Antibody substitutions against an HTH psq-type domain

The target, an HTH psq-type domain-containing protein from Bacillota: MTKRERRTCTPEFKKQMVQLYQNGKTKRAIIDEYDLTPSSLYRWINQDEVLLKKKTIVLLKNMSF

The starting binder, an antibody Fv: VH: QVQLVQSGAEVKKPGASVKVSCKASGYTYDYTSTNWVRQAPGQGLEWMGWISSKLGAANYAQKVQGRVTMTADTSTSTAYMDLRSLRSDDTAVYYCARKDPRYREIPLSVWGQGTTVTVSS VL: DIVMTQTPLSLSVTPGQPASISCKSSQSLEDGDGVLNLYWYLQKPGQPPQLLIYKASNRFSGVPDRFSGSGSGTDFTLKISRVEAEDVGIYYCMQNFDEPLTFGQGTKVEIK

Structure prediction before any mutation:
């Protein structure tokens, strides 16, 4: 009987890394502490910012109604 | 002081699986990953992926996606690489590699001795 | 994927003479902090790779000062000022800027 374990980089892991940045850790500190490639962290932060902008646009459209 | 010791050589037939272990000594578990790199005879180095058991995360190279599972046991400080559905072109020396915790800004500074896996009919 | 191209693929060097190895990446390895994510390894016969140079130009602990690294952006060089018998093996550059981590093809250095 094997425990379920994550085998690939999951949305939850990416979100955790982005939250560290949002809470004030520098990109350098995250890269070094968690053994990330710079490009991966930059991409995850950028993806989160794009999603937030899309949610904000939807909220503004709903308020104008 | 930091060492990675791998399991011994394996001879397998096509279609079988192999599980290579990599035991870390001389440091405590942290958030860094164990990377797996292989080298076919007379060829260069090919990255296969990484596992970080404390973070519950792994990432695999596309070439081996679907055939590889990387796991770790934090109680024994041992990482494992399980490669399934073996083919003759999986014949290689398999290395594990990690950051030395004394040099946290320097990736892949500690390497295991290698595990030779031979896949032949 | 970032392609790493090494030249030459083989060197035969008279003991005591210099050697120079080039590594080119298909895209810049410089990150937002100005760090060059380029690493040099030596694989001696029958041994795992060992780290020589990290972040393009920094010698790892215990590495003799006859080894030096330089470069920027996409073009990197490893130099050995005076090749010794113990330097024989295959040299690899590696990038850690983006996954998958990729290596050059290797440069075999031998004594003639």
């Amino acid at each position: 009987m094997t425990k379920r374990e994550r085998r690939t980089c999951t949305p939850e892991f990416k979100k955790q890394m982005v939250q560290l940045y949002q809470n004030g850790k520098t990109k350098r500190a995250i890269i070094d502490e968690y053994d990330l490639t710079p490009s991966s962290l930059y991409r995850w932060i950028n993806q989160d910012e794009v999603l937030l902008k899309k949610k904000t646009i939807v909220l503004l459209k709903n308020m104008s109604f | 002081q930091v060492q990675l010791v791998q399991s011994g050589a394996e001879v397998k037939k096509p279609g079988a699986s192999v599980k290579v272990s990599c035991k870390a000594s001389g440091y405590t578990y942290d958030y860094t990953s164990t990377n797996w790199v292989r080298q076919a005879p007379g060829q260069g180095l090919e990255w296969m992926g990484w596992i970080s058991s404390k973070l519950g995360a792994a990432n695999y190279a596309q070439k081996v996606q679907g055939r590889v599972t990387m796991t770790a046991d934090t109680s024994t400080s041992t990482a494992y690489m399980d490669l399934r559905s073996l083919r003759s072109d999986d014949t290689a020396v398999y290395y594990c590699a990690r950051k030395d915790p004394r040099y946290r800004e320097i990736p892949l500074s500690v390497w295991g001795q290698g595990t030779t896996v031979t896949v032949s009919s | 994927d970032i392609v790493m191209t090494q030249t030459p693929l083989s060197l035969s060097v008279t003991p005591g003479q210099p050697a120079s190895i080039s590594c080119k990446s298909s895209q810049s390895l410089e990150d937002g902090d100005g760090v060059l994510n380029l690493y040099w390894y030596l694989q001696k016969p029958g041994q795992p790779p060992q780290l020589l140079i990290y972040k393009a130009s920094n010698r790892f602990s215990g590495v003799p000062d006859r080894f030096s690294g330089s470069g920027s952006g996409t073009d990197f060089t490893l130099k050995i000022s005076r090749v010794e018998a113990e330097d024989v093996g295959i040299y690899y550059c590696m990038q850690n800027f983006d996954e998958p981590l990729t290596f050059g093809q290797g440069t075999k250095v031998e004594i003639k």

Binder residues carry H: or L: for the heavy or light chain and are numbered sequentially along each; residues without a prefix are the target's. All structures and effects here come from computation, not experiment.

At the starting site, the heavy chain covers the aromatic Phe13 and Tyr34, meets the acidic Asp35, and runs alongside Arg7 to Cys9. The light chain lies over helical Pro38, Ser39 and Tyr42, with basic Arg28 and Arg43 nearby. We compare each mutant with the running best, initially this design.

1. The mutant L:Phe97Trp gives parity in predicted affinity, so the running best stands. The larger ring in CDR-L3 gives up contact with Pro38 but still rests against Ser39, and the backbone hydrogen bond to Ser39 survives. Either aromatic seems acceptable here.

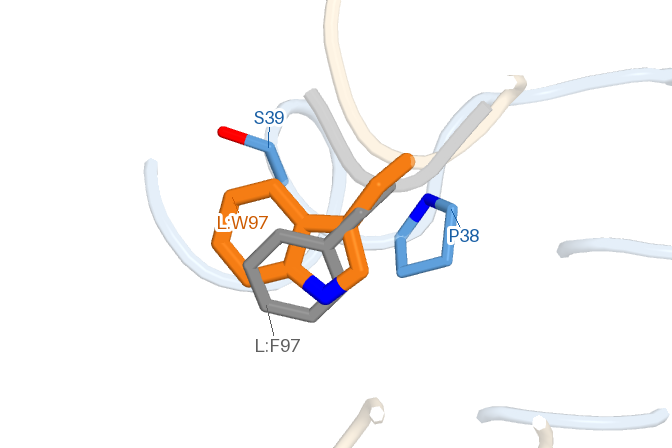
L:Phe97Trp, with the old side chain gray, the new one orange, and target residues Pro38 and Ser39 blue. These views use one predicted model apiece and draw its polar contacts as dashes; the text follows the consensus of the predictions, so the two can differ.

2. When H:Glu105Tyr is modeled, the complex is destabilized. The glutamate in CDR-H3 only grazes Asp32, and the tyrosine mutant cannot be placed reliably on the target, so the contacts leave this loss unexplained.

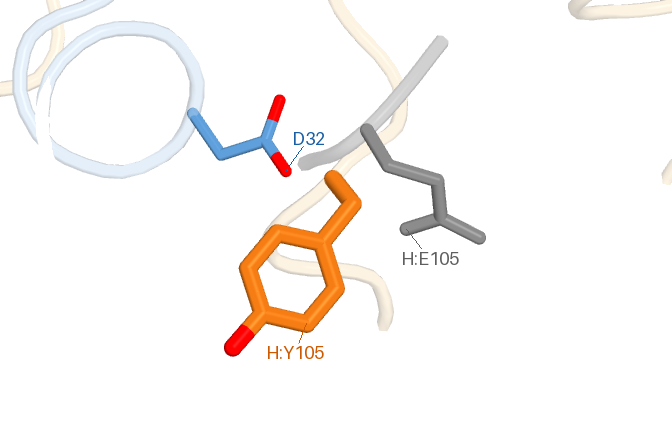
H:Glu105Tyr beside the target's Asp32.

3. If L:Asp33Gln/L:Asn37Phe is applied, binding is expected to go down. In CDR-L1, the aspartate forms a salt bridge with Arg28, while the asparagine brushes Pro38. A neutral glutamine cannot supply that charge pairing, a plausible cost, but the mutant's structure is uncertain and either substitution could be responsible.

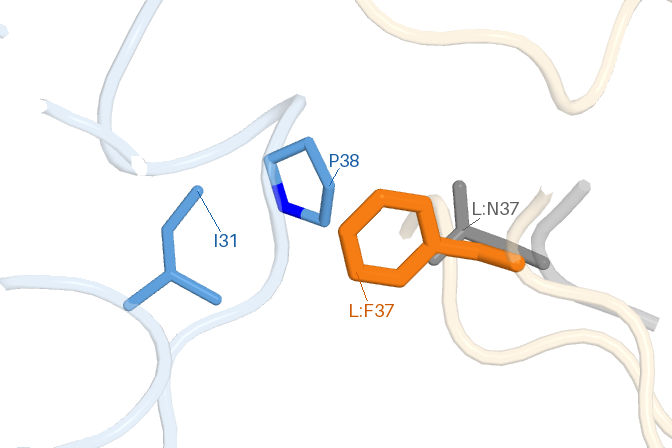
L:Asn37Phe with the target's Ile31 and Pro38.

4. The mutant H:Tyr31Arg/H:Ile51Leu leaves predicted affinity about level and is not kept. The CDR-H1 tyrosine leans on Tyr34, whereas arginine finds no lasting partner; neither H:Ile51 nor its replacement has one. The binder shifts, bringing H:Trp50 against Leu36 and H:Lys54 against Tyr34 and into a salt bridge with Glu33, which may compensate.

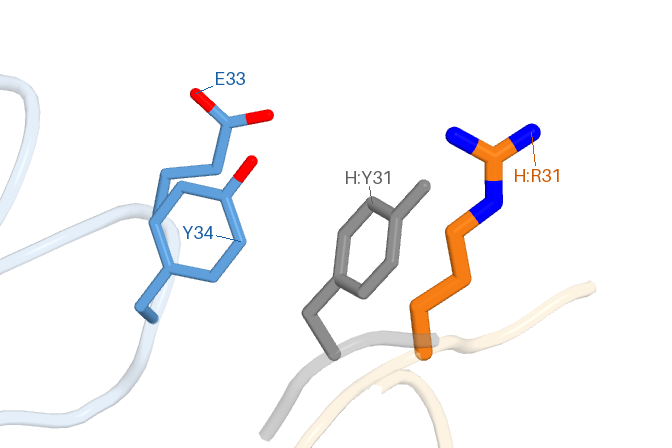
H:Tyr31Arg near the target's Glu33 and Tyr34.

5. When H:Pro107Ser/L:Glu99Asp is modeled, the complex is stabilized, and this becomes the running best. The CDR-L3 glutamate merely skims Thr37 and Ser40, but aspartate hydrogen-bonds to Ser40, perhaps because its shorter side chain positions the carboxylate better. In CDR-H3, neither proline nor serine holds a contact in this comparison, though we cannot exclude a contribution from that change.

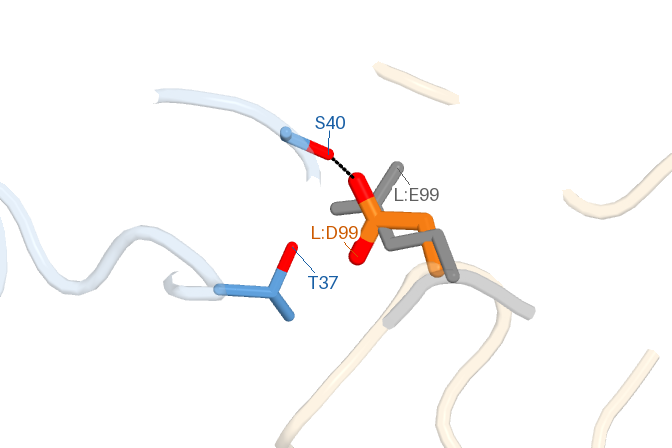
L:Glu99Asp with the target's Thr37 and Ser40.

6. With H:Ala58Thr applied, predicted binding goes up, and we carry it forward. The direct contacts in CDR-H2 explain little: alanine by now only brushes Thr8 and Cys9, and threonine just reaches Thr10. Elsewhere, H:Thr32 settles against Asp35, L:Asp33 against Arg28 and L:Asn37 against Pro38, suggesting a better overall fit.

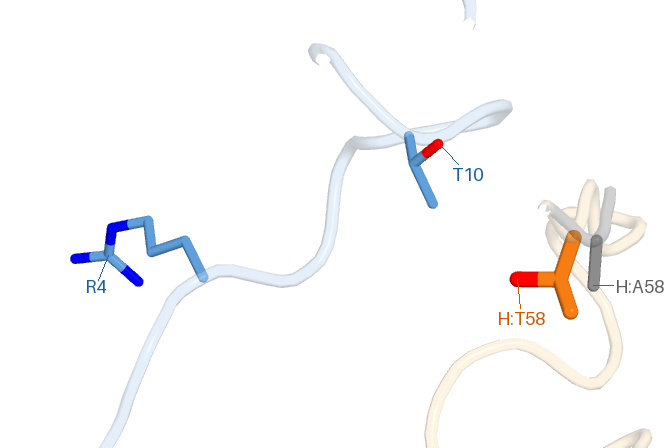
H:Ala58Thr with the target's Arg4 and Thr10.

7. The mutant L:Asp31Leu/L:Asn96Leu brings a large loss in predicted affinity. L:Leu31 retains the aspartate's contacts with Pro38 and Tyr42 but cannot form its salt bridge to Arg28, and the neighboring L:Gly32 loses its backbone hydrogen bond to Tyr42. L:Leu96, like the asparagine, hardly meets Thr37 and Pro38. The missing charge is the likelier cause, although it is not tested alone.

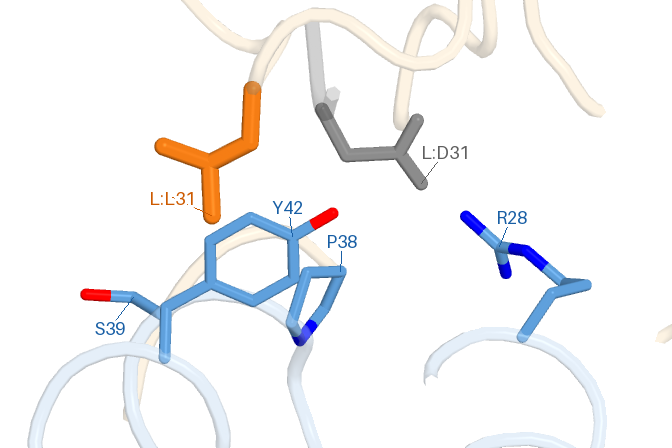
L:Asp31Leu among the target's Arg28, Pro38, Ser39 and Tyr42.

8. Modeling H:Ser33Gly/L:Asn37Ser destabilizes the complex. Glycine in CDR-H1 lacks the hydroxyl that hydrogen-bonds to Asp35, and the smaller light-chain serine scarcely reaches Pro38. L:Asp99 also loses a hydrogen bond to Thr37. New contacts, including a hydrogen bond from H:Trp50 to Asp35, apparently do not make up for trimming both side chains.

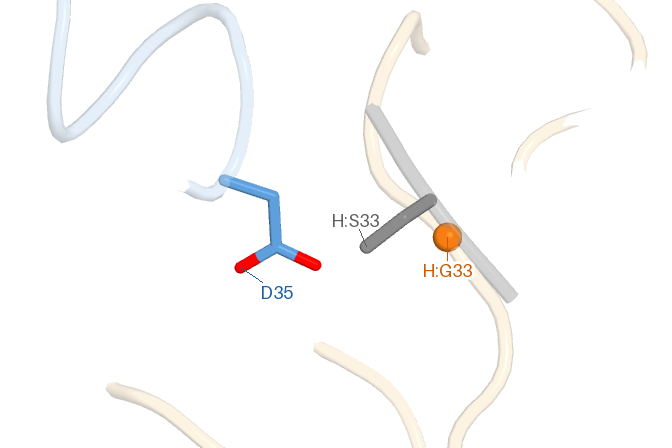
H:Ser33Gly beside the target's Asp35.

9. If we apply H:Tyr31Lys/L:Asn37Phe, binding is predicted to fall. Locally, both look attractive: lysine keeps the Tyr34 contact and adds a salt bridge to Glu33, while phenylalanine reaches Ile31 as well as Pro38. However, H:Ser33 loses its hydrogen bond to Asp35 and L:Asp31 its salt bridge to Arg28. Those losses may outweigh the gains, even with L:Lys55 no longer close to the like-charged Arg28.

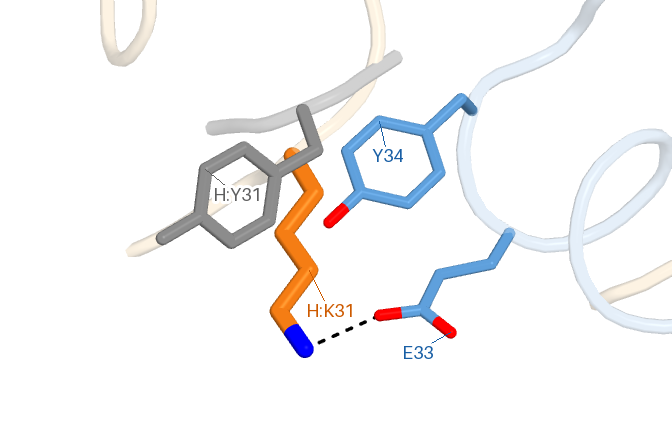
H:Tyr31Lys with the target's Glu33 and Tyr34.

10. The mutant H:Thr32Lys/L:Asp98His shows a steep loss in predicted affinity. Threonine rests against Asp35, but lysine, despite its complementary charge, makes no stable contact. Histidine stays against Ser39 and hydrogen-bonds to it, yet forfeits the aspartate's salt bridge with Arg43. The binder also shifts, losing further contacts at Asp35, Pro38 and Ser39. Either substitution might drive that disruption.

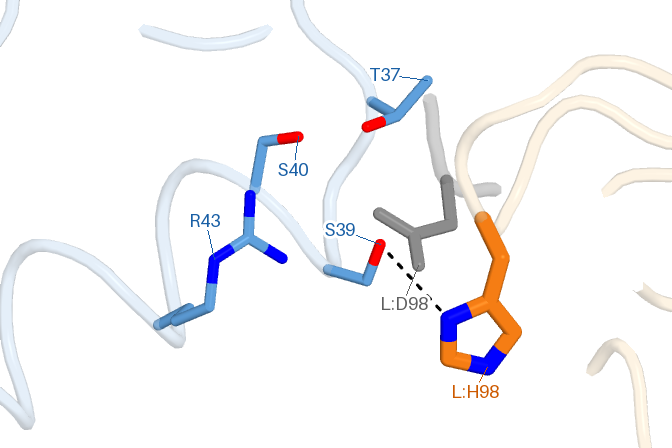
L:Asp98His among the target's Thr37, Ser39, Ser40 and Arg43.

11. When H:Tyr29Asn/H:Ser107Val is modeled, the complex becomes less stable. In the running best, H:Ser107 now hydrogen-bonds to Asp35, which a valine side chain cannot do. H:Lys99 loses its packing against Asp35 too, and light-chain contacts with Thr37 and Pro38 drop away. This points toward the missing hydroxyl, although H:Tyr29Asn, with no lasting contact before or after, could act indirectly.

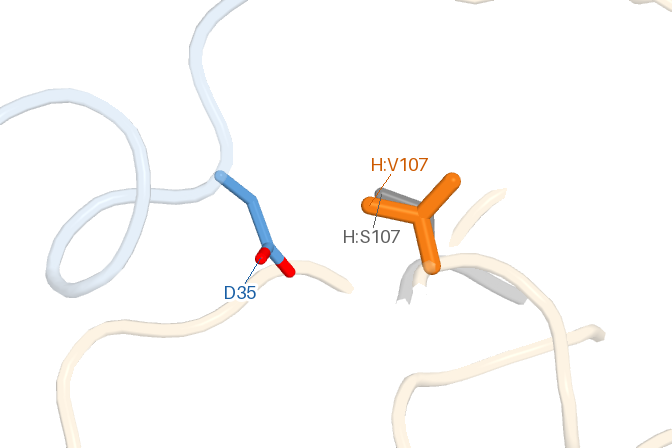
H:Ser107Val beside the target's Asp35.

12. If L:Asn37Thr is applied alone, expected binding drops sharply. Asparagine sits against Pro38, which threonine only grazes; L:Asp33 also loses its packing against Arg28, and L:Asp99 its hydrogen bond to Thr37. The asparagine's particular shape may help seat the light-chain loops, though these modest changes do not fully explain so large a loss.

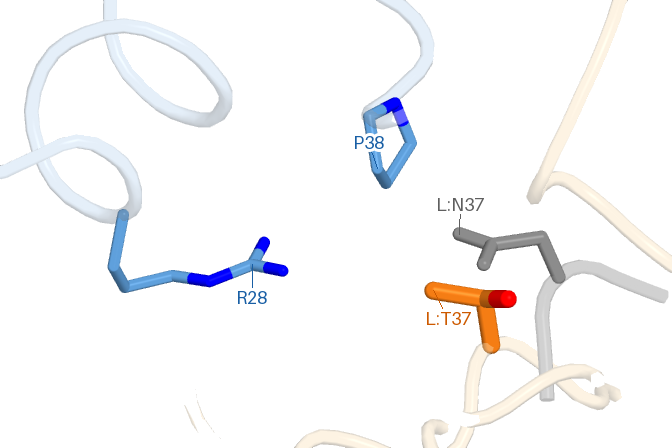
L:Asn37Thr with the target's Arg28 and Pro38.

13. The mutant H:Ala57Val/L:Phe97Ile loses predicted affinity. Valine keeps alanine's contact with Phe13 and adds Cys9, but H:Trp50 comes away from Phe13, possibly through crowding. Isoleucine preserves the Pro38 contact and backbone bonding to Ser39, without lying against that serine as both aromatic rings do. The hydrogen bond from H:Ser107 to Asp35 also disappears, so several causes are possible.

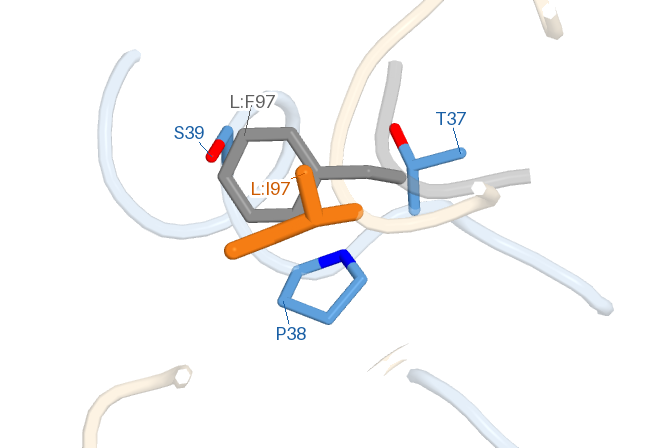
L:Phe97Ile with the target's Thr37, Pro38 and Ser39.

14. Modeling H:Ser52Ile/L:Gly32Glu stabilizes the complex, giving a new running best. Where the CDR-H2 serine has no steady partner, isoleucine nestles against Phe13 and Tyr34, a natural match of nonpolar surfaces. Glutamate keeps glycine's backbone hydrogen bond to Tyr42, lies against that residue and adds a salt bridge to Lys27. H:Thr58 and H:Asn59 also gain hydrogen bonds to Thr10 and Thr8, respectively, while some packing at Asp35 and Arg28 is lost. Both substitutions plausibly help, but we cannot divide the credit.

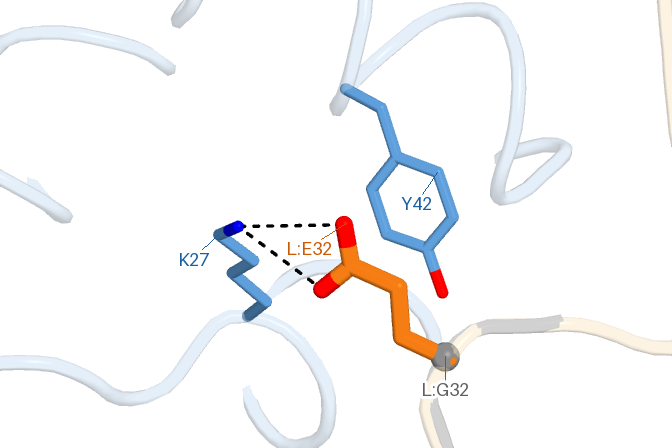
L:Gly32Glu with the target's Lys27 and Tyr42.

15. If L:Asp33Tyr/L:Asp99Thr is applied, computed binding goes down. Tyrosine lies along Lys27 and Arg28 and hydrogen-bonds to the Lys27 backbone, but sacrifices the Arg28 salt bridge. Threonine keeps the bond to Ser40 while losing the aspartate's hold on Thr37. CDR-H2 contacts with Tyr34, Thr10 and Thr8 also lapse. The added packing seems a poor exchange for the carboxylates.

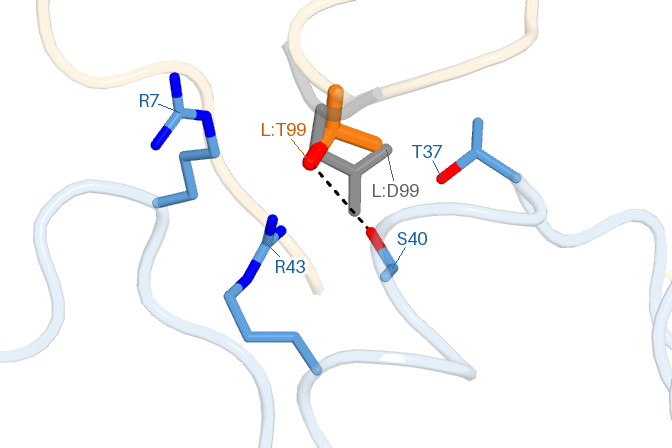
L:Asp99Thr among the target's Arg7, Thr37, Ser40 and Arg43.

The best design overall is mutant 14, which carries H:Ser52Ile/H:Ala58Thr/H:Pro107Ser/L:Gly32Glu/L:Glu99Asp. Its interface is confidently modeled, and its predicted binding is far better than that of the starting design.

Its sequence: VH: QVQLVQSGAEVKKPGASVKVSCKASGYTYDYTSTNWVRQAPGQGLEWMGWIISKLGATNYAQKVQGRVTMTADTSTSTAYMDLRSLRSDDTAVYYCARKDPRYREISLSVWGQGTTVTVSS VL: DIVMTQTPLSLSVTPGQPASISCKSSQSLEDEDGVLNLYWYLQKPGQPPQLLIYKASNRFSGVPDRFSGSGSGTDFTLKISRVEAEDVGIYYCMQNFDDPLTFGQGTKVEIK

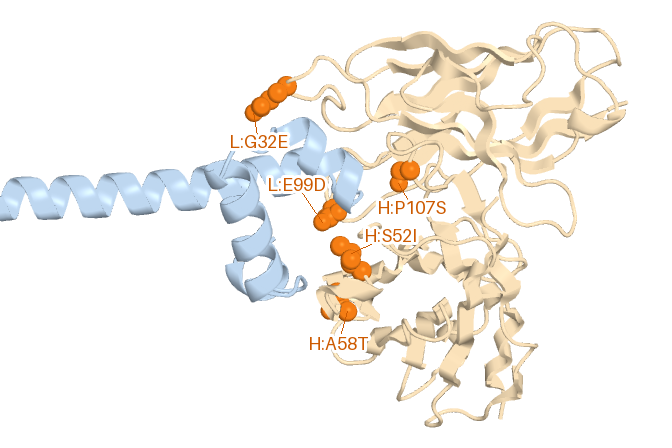
The final complex, with the target pale blue, the binder pale orange, and side chains that differ from the start as orange spheres.

So what does this target want? On the light chain, the predictions favor acids facing its basic residues: L:Asp31 and L:Asp33 at Arg28, L:Glu32 at Lys27, and L:Asp98 at Arg43. They also favor the short L:Asp99 at Thr37 and Ser40, an aromatic such as L:Phe97 over Ser39, and, on the clearest single-substitution evidence, L:Asn37 against Pro38.

On the heavy chain, they favor nonpolar cover for Phe13 and Tyr34 from H:Trp50, H:Ile52, H:Leu55 and H:Ala57, with H:Thr58 beside Thr10. Around Asp35, they favor the small hydroxyl side chains of H:Ser33 and H:Ser107, alongside H:Lys99.

Many of these preferences rest on paired substitutions or on modeled contacts alone. With that caution, the predictions argue against neutralizing those light-chain acids, removing the hydroxyls at Asp35, replacing L:Asn37, putting tyrosine in place of H:Glu105, or gaining a local contact at the expense of the existing polar network.